# Reading a modelled minibinder interface on an Hsp90 ATPase activator-like domain, one swap at a time

The target is an Activator of Hsp90 ATPase homologue 1/2-like C-terminal domain-containing protein from the Terrabacteria group, possibly one domain of a longer chain. All the structures and outcomes here are computed predictions; nobody has measured them at the bench.

Target sequence: MTRDAIVHEVIYPHPVWKVWRALTDSTALAEWLMPNDFQPRLGHRFTFRRDQGNDWKGIVDCEVVEIIEPRRLAYTWQGRGLEFPATLVTFVLEPVENGTRLRLEHTGFRAGGPKFLAIRDILDSGWGSNVLRRRLPELLDRWGELSEGKANS

The site combines three surfaces. Target helices supply a largely greasy strip (A118, I119, I122, L123) with charged K115, R134 and R135 around it. Target strands add I59, V60, W77 and G79. Loops bring M34, R50, D51, W56, L82, E83 and F84.

The binder is a 92-residue minibinder. Its helix 1 lies along the target's helical strip, while its helix 3 crosses the strands and reaches R50.

Starting binder sequence: ESLVNQALSKLIQMKNPETSKKEKEKLKKEIKEKIKKLDKKDLKVIHFALNLMIASGDSKDKKEFKEKFSEAGPLKDISDIEDILDFLVKMN

Here is the predicted structure of the unmutated complex.
Amino acid sequence: MTRDAIVHEVIYPHPVWKVWRALTDSTALAEWLMPNDFQPRLGHRFTFRRDQGNDWKGIVDCEVVEIIEPRRLAYTWQGRGLEFPATLVTFVLEPVENGTRLRLEHTGFRAGGPKFLAIRDILDSGWGSNVLRRRLPELLDRWGELSEGKANS
Amino acid sequence: ESLVNQALSKLIQMKNPETSKKEKEKLKKEIKEKIKKLDKKDLKVIHFALNLMIASGDSKDKKEFKEKFSEAGPLKDISDIEDILDFLVKMN
């Protein structure tokens, strides 16, 4: 309950470049996470939103603060219109024997006080049970091996 | 613990796949009682959490939501929250 960070680790049976594409392609992000206008560029400001549409429908304001392809991506995350501080979402990818280990850290909730820790718990549940362990692997499986394995011949 | 935190905790329970529809209806009623006592700042927190849950949902559920709530936007009043809550109980 008093932990500041959300932390999840998942191993996907997919190569690191495929997982990286899922993290950094705006259309992919929209399928497994949320509609967005992400670009994989340091300093790029973007939003996550509920539905397609303009910035008015944005519910999270973000900025890319670290990008080291294909291993690390970090962006700030701040709920629009709320009196909570920005938080930080960090993805780290590591190749492993039969796939890729993804580590997600979402940090910075303590500075927002007890109400923000409750929001953290909502996010923790969403990241863990729905996003990282269902929607993302379903997307990766749907892509198959067309873009990664077959292009190398 | 605060009323907003109690409401958020019940939202987490309501979204648990193992929570029965009967339990979801009970949680919905409890959340509705609590939000009537919240100020505007705390209502915005609940509204944000609900929109986040919809935004990260399956495409089928989001399409149905858009058909019923096509004018979703910033919080206008408590009915915006109650309408989303009613929809979330329907989702399986």

Each design below is compared with the parent sequence, meaning the best design so far.

## 1. Positions 44 and 52

The swaps are K to P at position 44 and L to F at position 52, both in binder helix 3. K44 only grazes target G81 and L82; L52 sits against M34, W77 and L123.

Predicted affinity falls, so the parent sequence stays. F52 keeps the old contacts and adds G126, but the K41 salt bridge to target E83 disappears. Proline fits poorly inside a helix, which may be the cost, though the pair can't be separated.

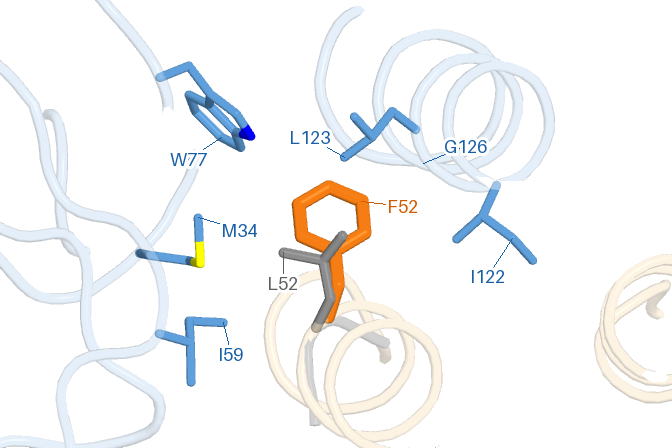
L52F, with the old side chain in gray, the new one in orange and target residues M34, I59, W77, I122, L123 and G126 in blue. In every panel, a dashed line is a polar contact in that particular model; the description keeps to bonds found in a majority of the models.

## 2. Positions 48, 65 and 73

Here F becomes N at position 48, F becomes I at position 65 and G becomes D at position 73. F48, in helix 3, packs against target I59, V60, W77, G79, L82 and I119. F65, in helix 4, covers R50, and loop residue G73 lies near W56.

This combination is predicted to weaken binding greatly, and the parent sequence is kept. The model finds no dependable placement, so there are no new contacts to read. Polar N48 probably suits that greasy pocket badly, but three swaps share the result.

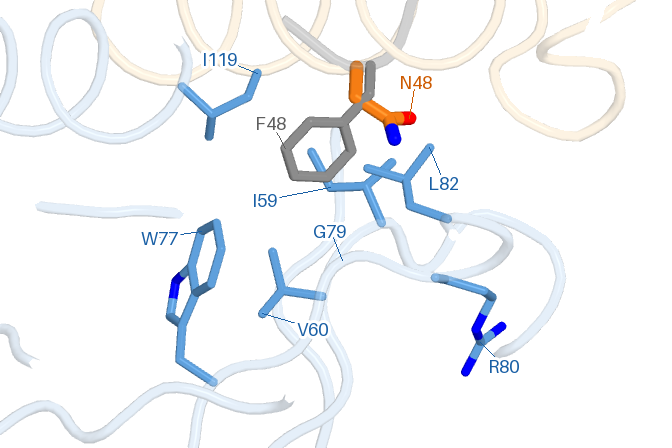
F48N, with the variant laid onto the earlier design's pose, near target residues I59, V60, W77, G79, R80, L82 and I119.

## 3. Position 53

A single swap: M to P at position 53, in helix 3, where M53 rests on target I122.

The swap is expected to reduce affinity by a large margin, leaving the parent sequence unchanged. Again the complex has no trustworthy pose. Proline can't supply the usual backbone hydrogen bond within a helix, so the likely damage is to helix 3 itself, beyond one lost contact.

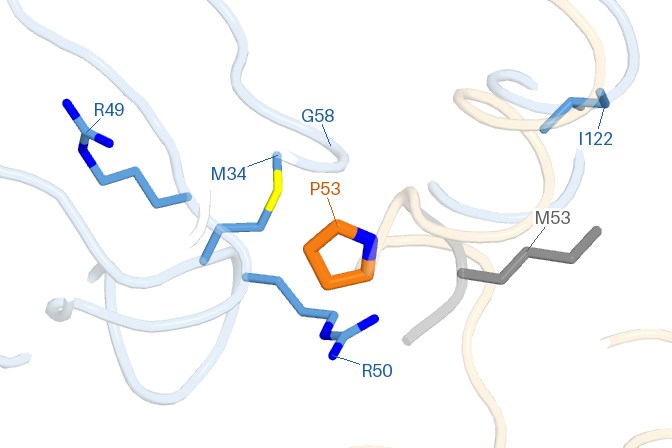
M53P, near target residues M34, R49, R50, G58 and I122.

## 4. Position 74

P to V at position 74 changes a binder loop residue that leans on target W56.

Predicted affinity is essentially unchanged, and the parent sequence carries on. V74 has no lasting contact with the target, which suggests that the P74 contact with W56 contributes little.

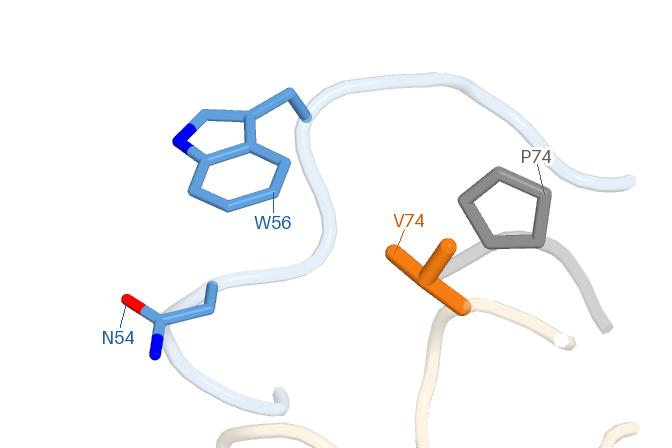
P74V, near target residues N54 and W56.

## 5. Position 52

L to S at position 52 tests this helix 3 residue alone. In the parent sequence, L52 packs against target M34, W77 and L123.

The swap is predicted to weaken binding, so L52 stays. S52 just brushes I122 and L123, and F48 loses its contact with W77. Serine is small and polar, probably too little to fill a greasy space.

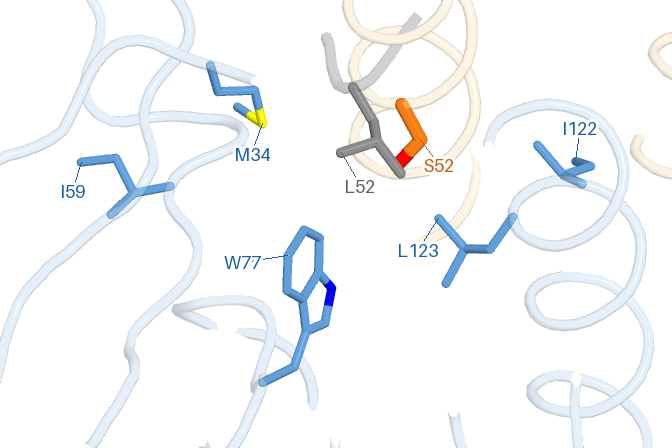
L52S, near target residues M34, I59, W77, I122 and L123.

## 6. Positions 4, 55 and 57

The swaps are V to M at position 4 in helix 1, A to G at position 55 in helix 3 and G to D at position 57 in the loop after it. V4 touches target K115, A55 packs on M34 and R50, and the backbone of G57 hydrogen-bonds to R135.

Predicted affinity drops, and none of the three is carried forward. M4 still covers K115. G55 now makes a backbone hydrogen bond to R135, while D57 only skims N130 and R135. Losing the small greasy side chain at 55 may hurt, but the swaps aren't isolated.

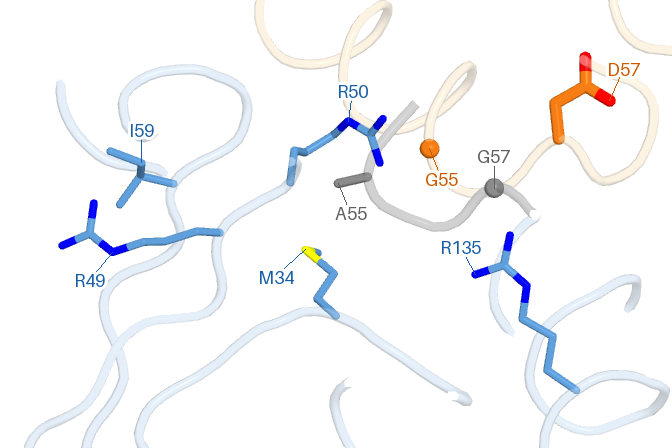
A55G and G57D, near target residues M34, R49, R50, I59 and R135.

## 7. Positions 8, 48 and 62

This design takes L to E at position 8, F to L at position 48 and K to L at position 62. L8, in helix 1, packs on target A118, I119 and I122. F48 fills the pocket around W77, and K62, in helix 4, sits near the like-charged R135.

A large loss of affinity is predicted, and the parent sequence remains. No reliable pose emerges. A negative charge at position 8 would face a greasy strip, a plausible problem, although the other swaps may contribute.

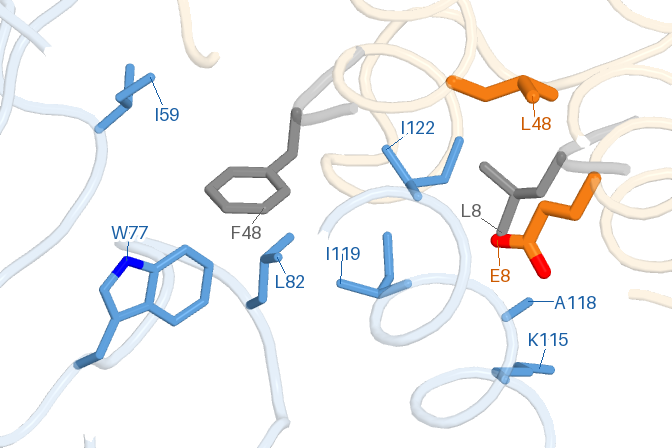
F48L and L8E, with the variant laid onto the earlier design's pose, near target residues I59, W77, L82, K115, A118, I119 and I122.

## 8. Positions 45, 49 and 54

Three helix 3 residues change: V to A at position 45, A to G at position 49 and I to L at position 54. V45 packs on target F84 and I119, A49 lightly meets I119, and I54 lies on R50.

Together they are predicted to weaken binding greatly, so all three are dropped. The model can't place this binder with confidence. Two of the swaps trim greasy bulk facing I119, which may matter, but no single one can be blamed.

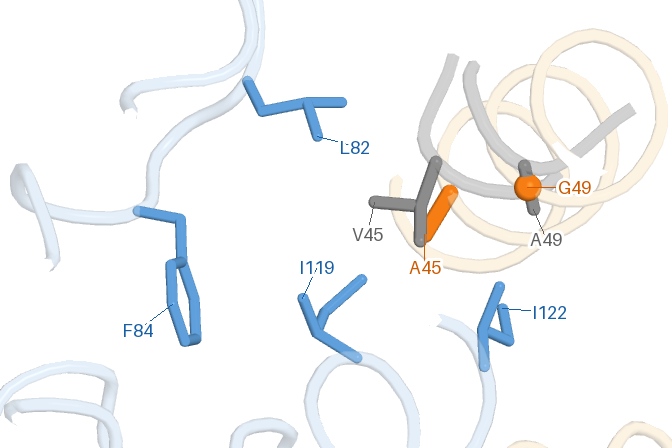
V45A and A49G, near target residues L82, F84, I119 and I122.

## 9. Positions 8, 45 and 55

Now come L to Y at position 8, V to F at position 45 and A to L at position 55. L8 covers target A118, I119 and I122; V45 meets F84 and I119; A55 fits against M34 and R50.

Affinity is expected to fall sharply, and the parent sequence holds. Once more there is no confident placement. All three new side chains are larger, so crowding is a reasonable guess, with the culprit unknown.

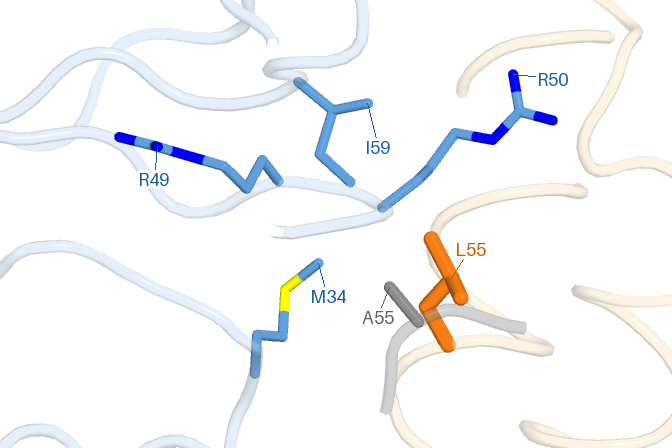
A55L, near target residues M34, R49, R50 and I59.

## 10. Position 5

N to V at position 5 stands alone. In helix 1, the N5 side chain hydrogen-bonds to the backbone of target P114 and also packs on A118.

The swap is predicted to strengthen binding, and V5 joins the parent sequence. V5 gives up the hydrogen bond and packs on P114 and K115 instead. A greasy side chain probably suits this spot better than a polar one that must shed water.

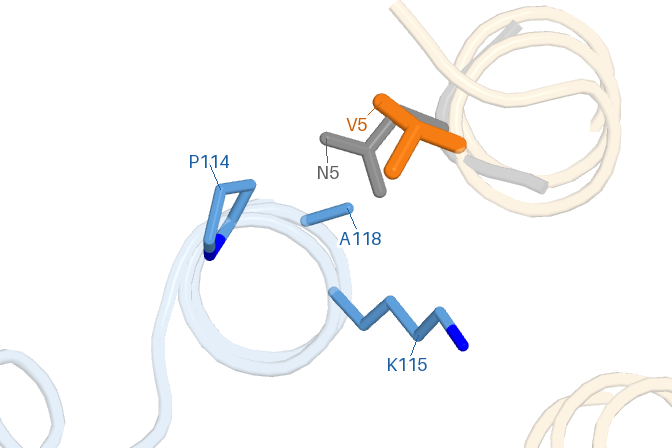
N5V, near target residues P114, K115 and A118.

## 11. Positions 5 and 41

V to S at position 5 comes with K to G at position 41. V5 packs on target P114 and K115, while K41, in helix 3, forms a salt bridge with E83.

Predicted affinity falls, so V5 and K41 stay. S5 makes only faint contact with P114, K115 and A118, and G41 has no steady partner. The loss of the charge pair with E83 is a likely contributor, but S5 may be another.

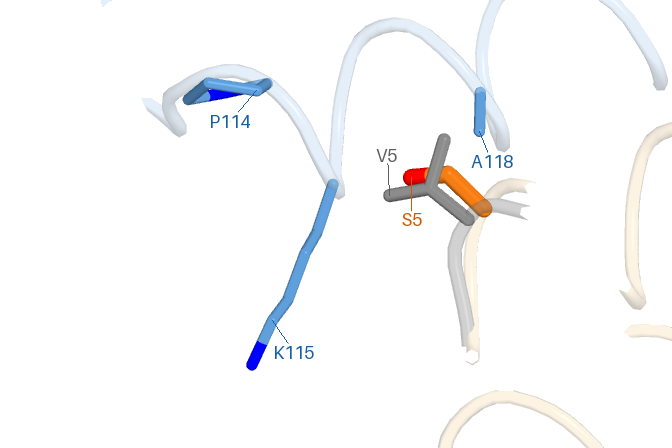
V5S, near target residues P114, K115 and A118.

## 12. Positions 48, 52 and 74

The swaps are F to M at position 48, L to V at position 52 and P to Y at position 74. F48 spans target I59, V60, W77, G79, L82 and I119; L52 touches M34, I59, W77 and L123; P74 meets W56.

Affinity is predicted to fall greatly, and the parent sequence is retained. The binder shifts. M48 keeps only L82 and I119, V52 meets I122 and L123, and Y74 moves to K57. Losing the aromatic ring at 48 may be part of it.

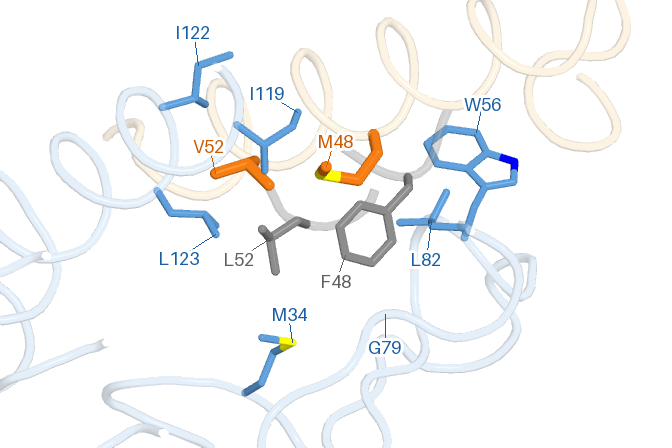
F48M and L52V, near target residues M34, W56, G79, L82, I119, I122 and L123.

## 13. Positions 44 and 84

K to F at position 44 is paired with I to Y at position 84 in helix 5. K44 grazes target L82, and I84 grazes R50.

The pair is expected to reduce affinity, so neither is kept. F44 packs on G81 and Y84 hydrogen-bonds to R50, yet F48 loses I119. The new contacts look favorable and don't explain the drop.

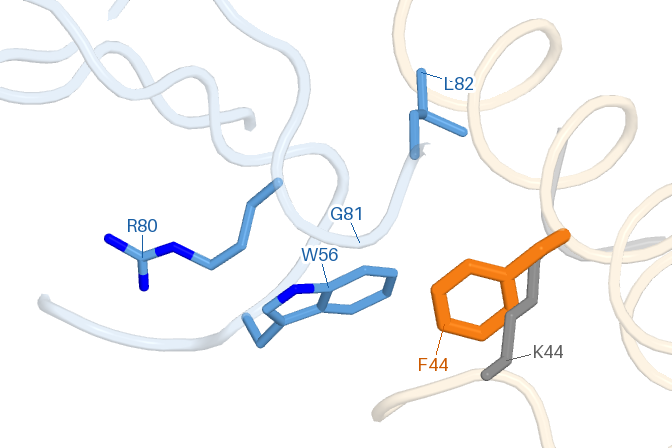
K44F, near target residues W56, R80, G81 and L82.

## 14. Position 58

D to E at position 58 lengthens an acidic loop side chain that forms salt bridges with target R134 and R135.

Predicted affinity barely moves, and D58 remains in the parent sequence. E58 keeps the salt bridge to R134 but not the one to R135. The retained negative charge probably accounts for the similar result.

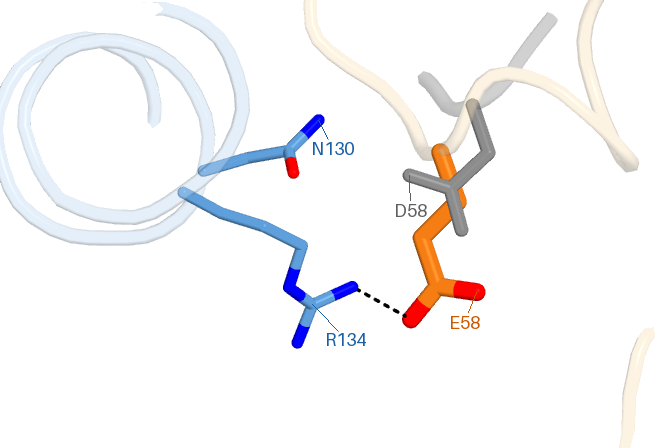
D58E, with the old binder laid onto the new pose, near target residues N130 and R134.

## 15. Positions 52 and 71

L to M at position 52 accompanies E to A at position 71. L52 packs on target M34, I59, W77 and L123; loop residue E71 lies loosely near R50, D51 and N54.

Predicted affinity rises, and both swaps enter the parent sequence. M52 keeps every L52 contact and adds V60, while A71 has no steady contact. Methionine is greasy, long and flexible, which may suit this pocket, but the gain belongs to the pair.

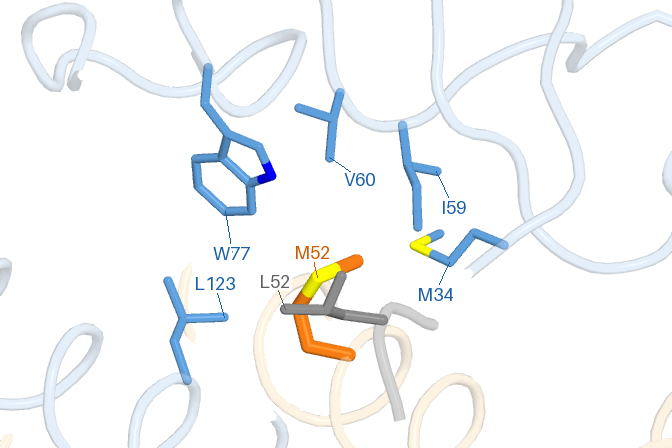
L52M, near target residues M34, I59, V60, W77 and L123.

## 16. Positions 8, 58 and 65

The edits are L to T at position 8, D to N at position 58 and F to K at position 65. L8 packs on target A118 and I119, D58 sits by N130, R134 and R135, and F65 covers R50.

The trio is predicted to weaken binding, so the parent sequence stands. T8 touches A118 and I122, N58 hydrogen-bonds to R134, and K65 finds no steady contact. Lysine is an unlikely partner for positively charged R50, though the swaps' effects are mixed together.

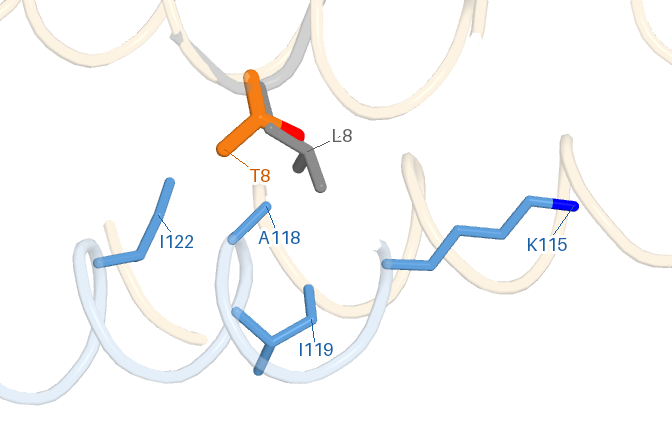
L8T, near target residues K115, A118, I119 and I122.

## 17. Positions 12, 39 and 48

This design combines I to L at position 12 in helix 1, D to S at position 39 in a loop and F to Y at position 48. I12 packs on target D121 and I122, D39 touches nothing steadily, and F48 packs on V60, W77, G79, L82 and I119.

The combination is predicted to strengthen binding, and all three swaps are carried forward. L12 keeps both contacts and S39 still has none. Y48 packs on G79, L82 and I119 and hydrogen-bonds to W77. Keeping the ring while adding a polar group may help, but the swaps aren't tested separately.

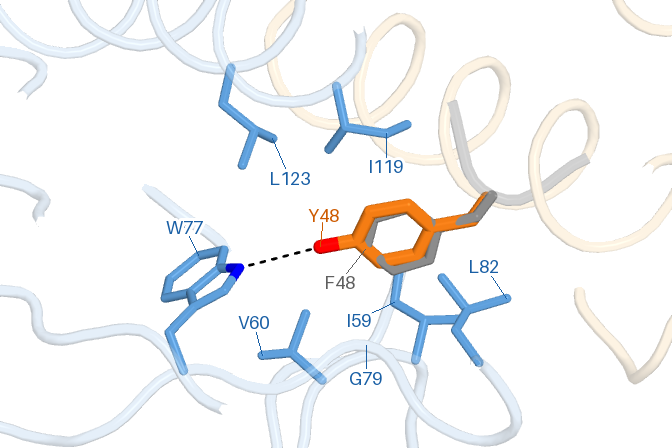
F48Y, near target residues I59, V60, W77, G79, L82, I119 and L123.

## The final design

The last parent sequence is the overall best. It carries N5V, I12L, D39S, F48Y, L52M and E71A, and its predicted affinity is far above the starting design's.

Final binder sequence: ESLVVQALSKLLQMKNPETSKKEKEKLKKEIKEKIKKLSKKDLKVIHYALNMMIASGDSKDKKEFKEKFSAAGPLKDISDIEDILDFLVKMN

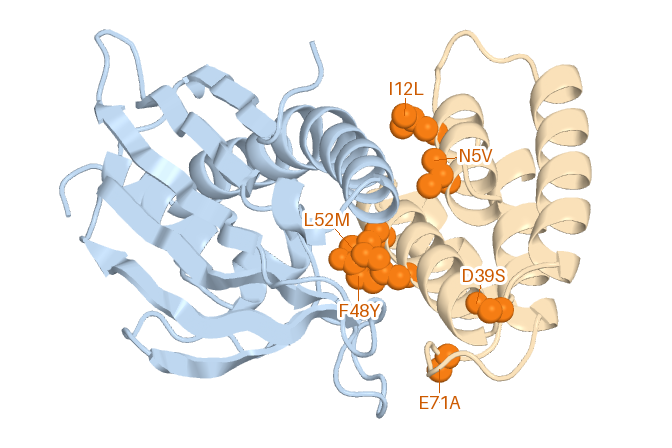
The whole final complex, with the target in pale blue, the binder in pale orange and the side chains that differ from the start as orange spheres.

## What this target wants from a binder

The predictions favor a greasy helix 1 against the target's helical strip. Position 5 is the clearest case, since V beats N there on its own. Leucine at position 8 is the safest choice seen, as E, Y and T all appear in weaker designs, though always with other swaps.

On helix 3, position 48 favors an aromatic side chain: Y appears in a stronger design, and N, L and M in much weaker ones, all in combinations. Position 52 wants greasy bulk. S alone is worse, and M is the best seen, with its credit shared. Keep V45 and A55 at their present size, since both smaller and larger replacements occur in weaker designs. Avoid proline at position 53, where it is costly by itself.

For charge, keep an acid at position 58 facing R134; D and E are predicted to be about equal. K41 opposite E83 looks worth keeping, with less certainty. Position 74 tolerates V, so it is a poor place to seek large gains.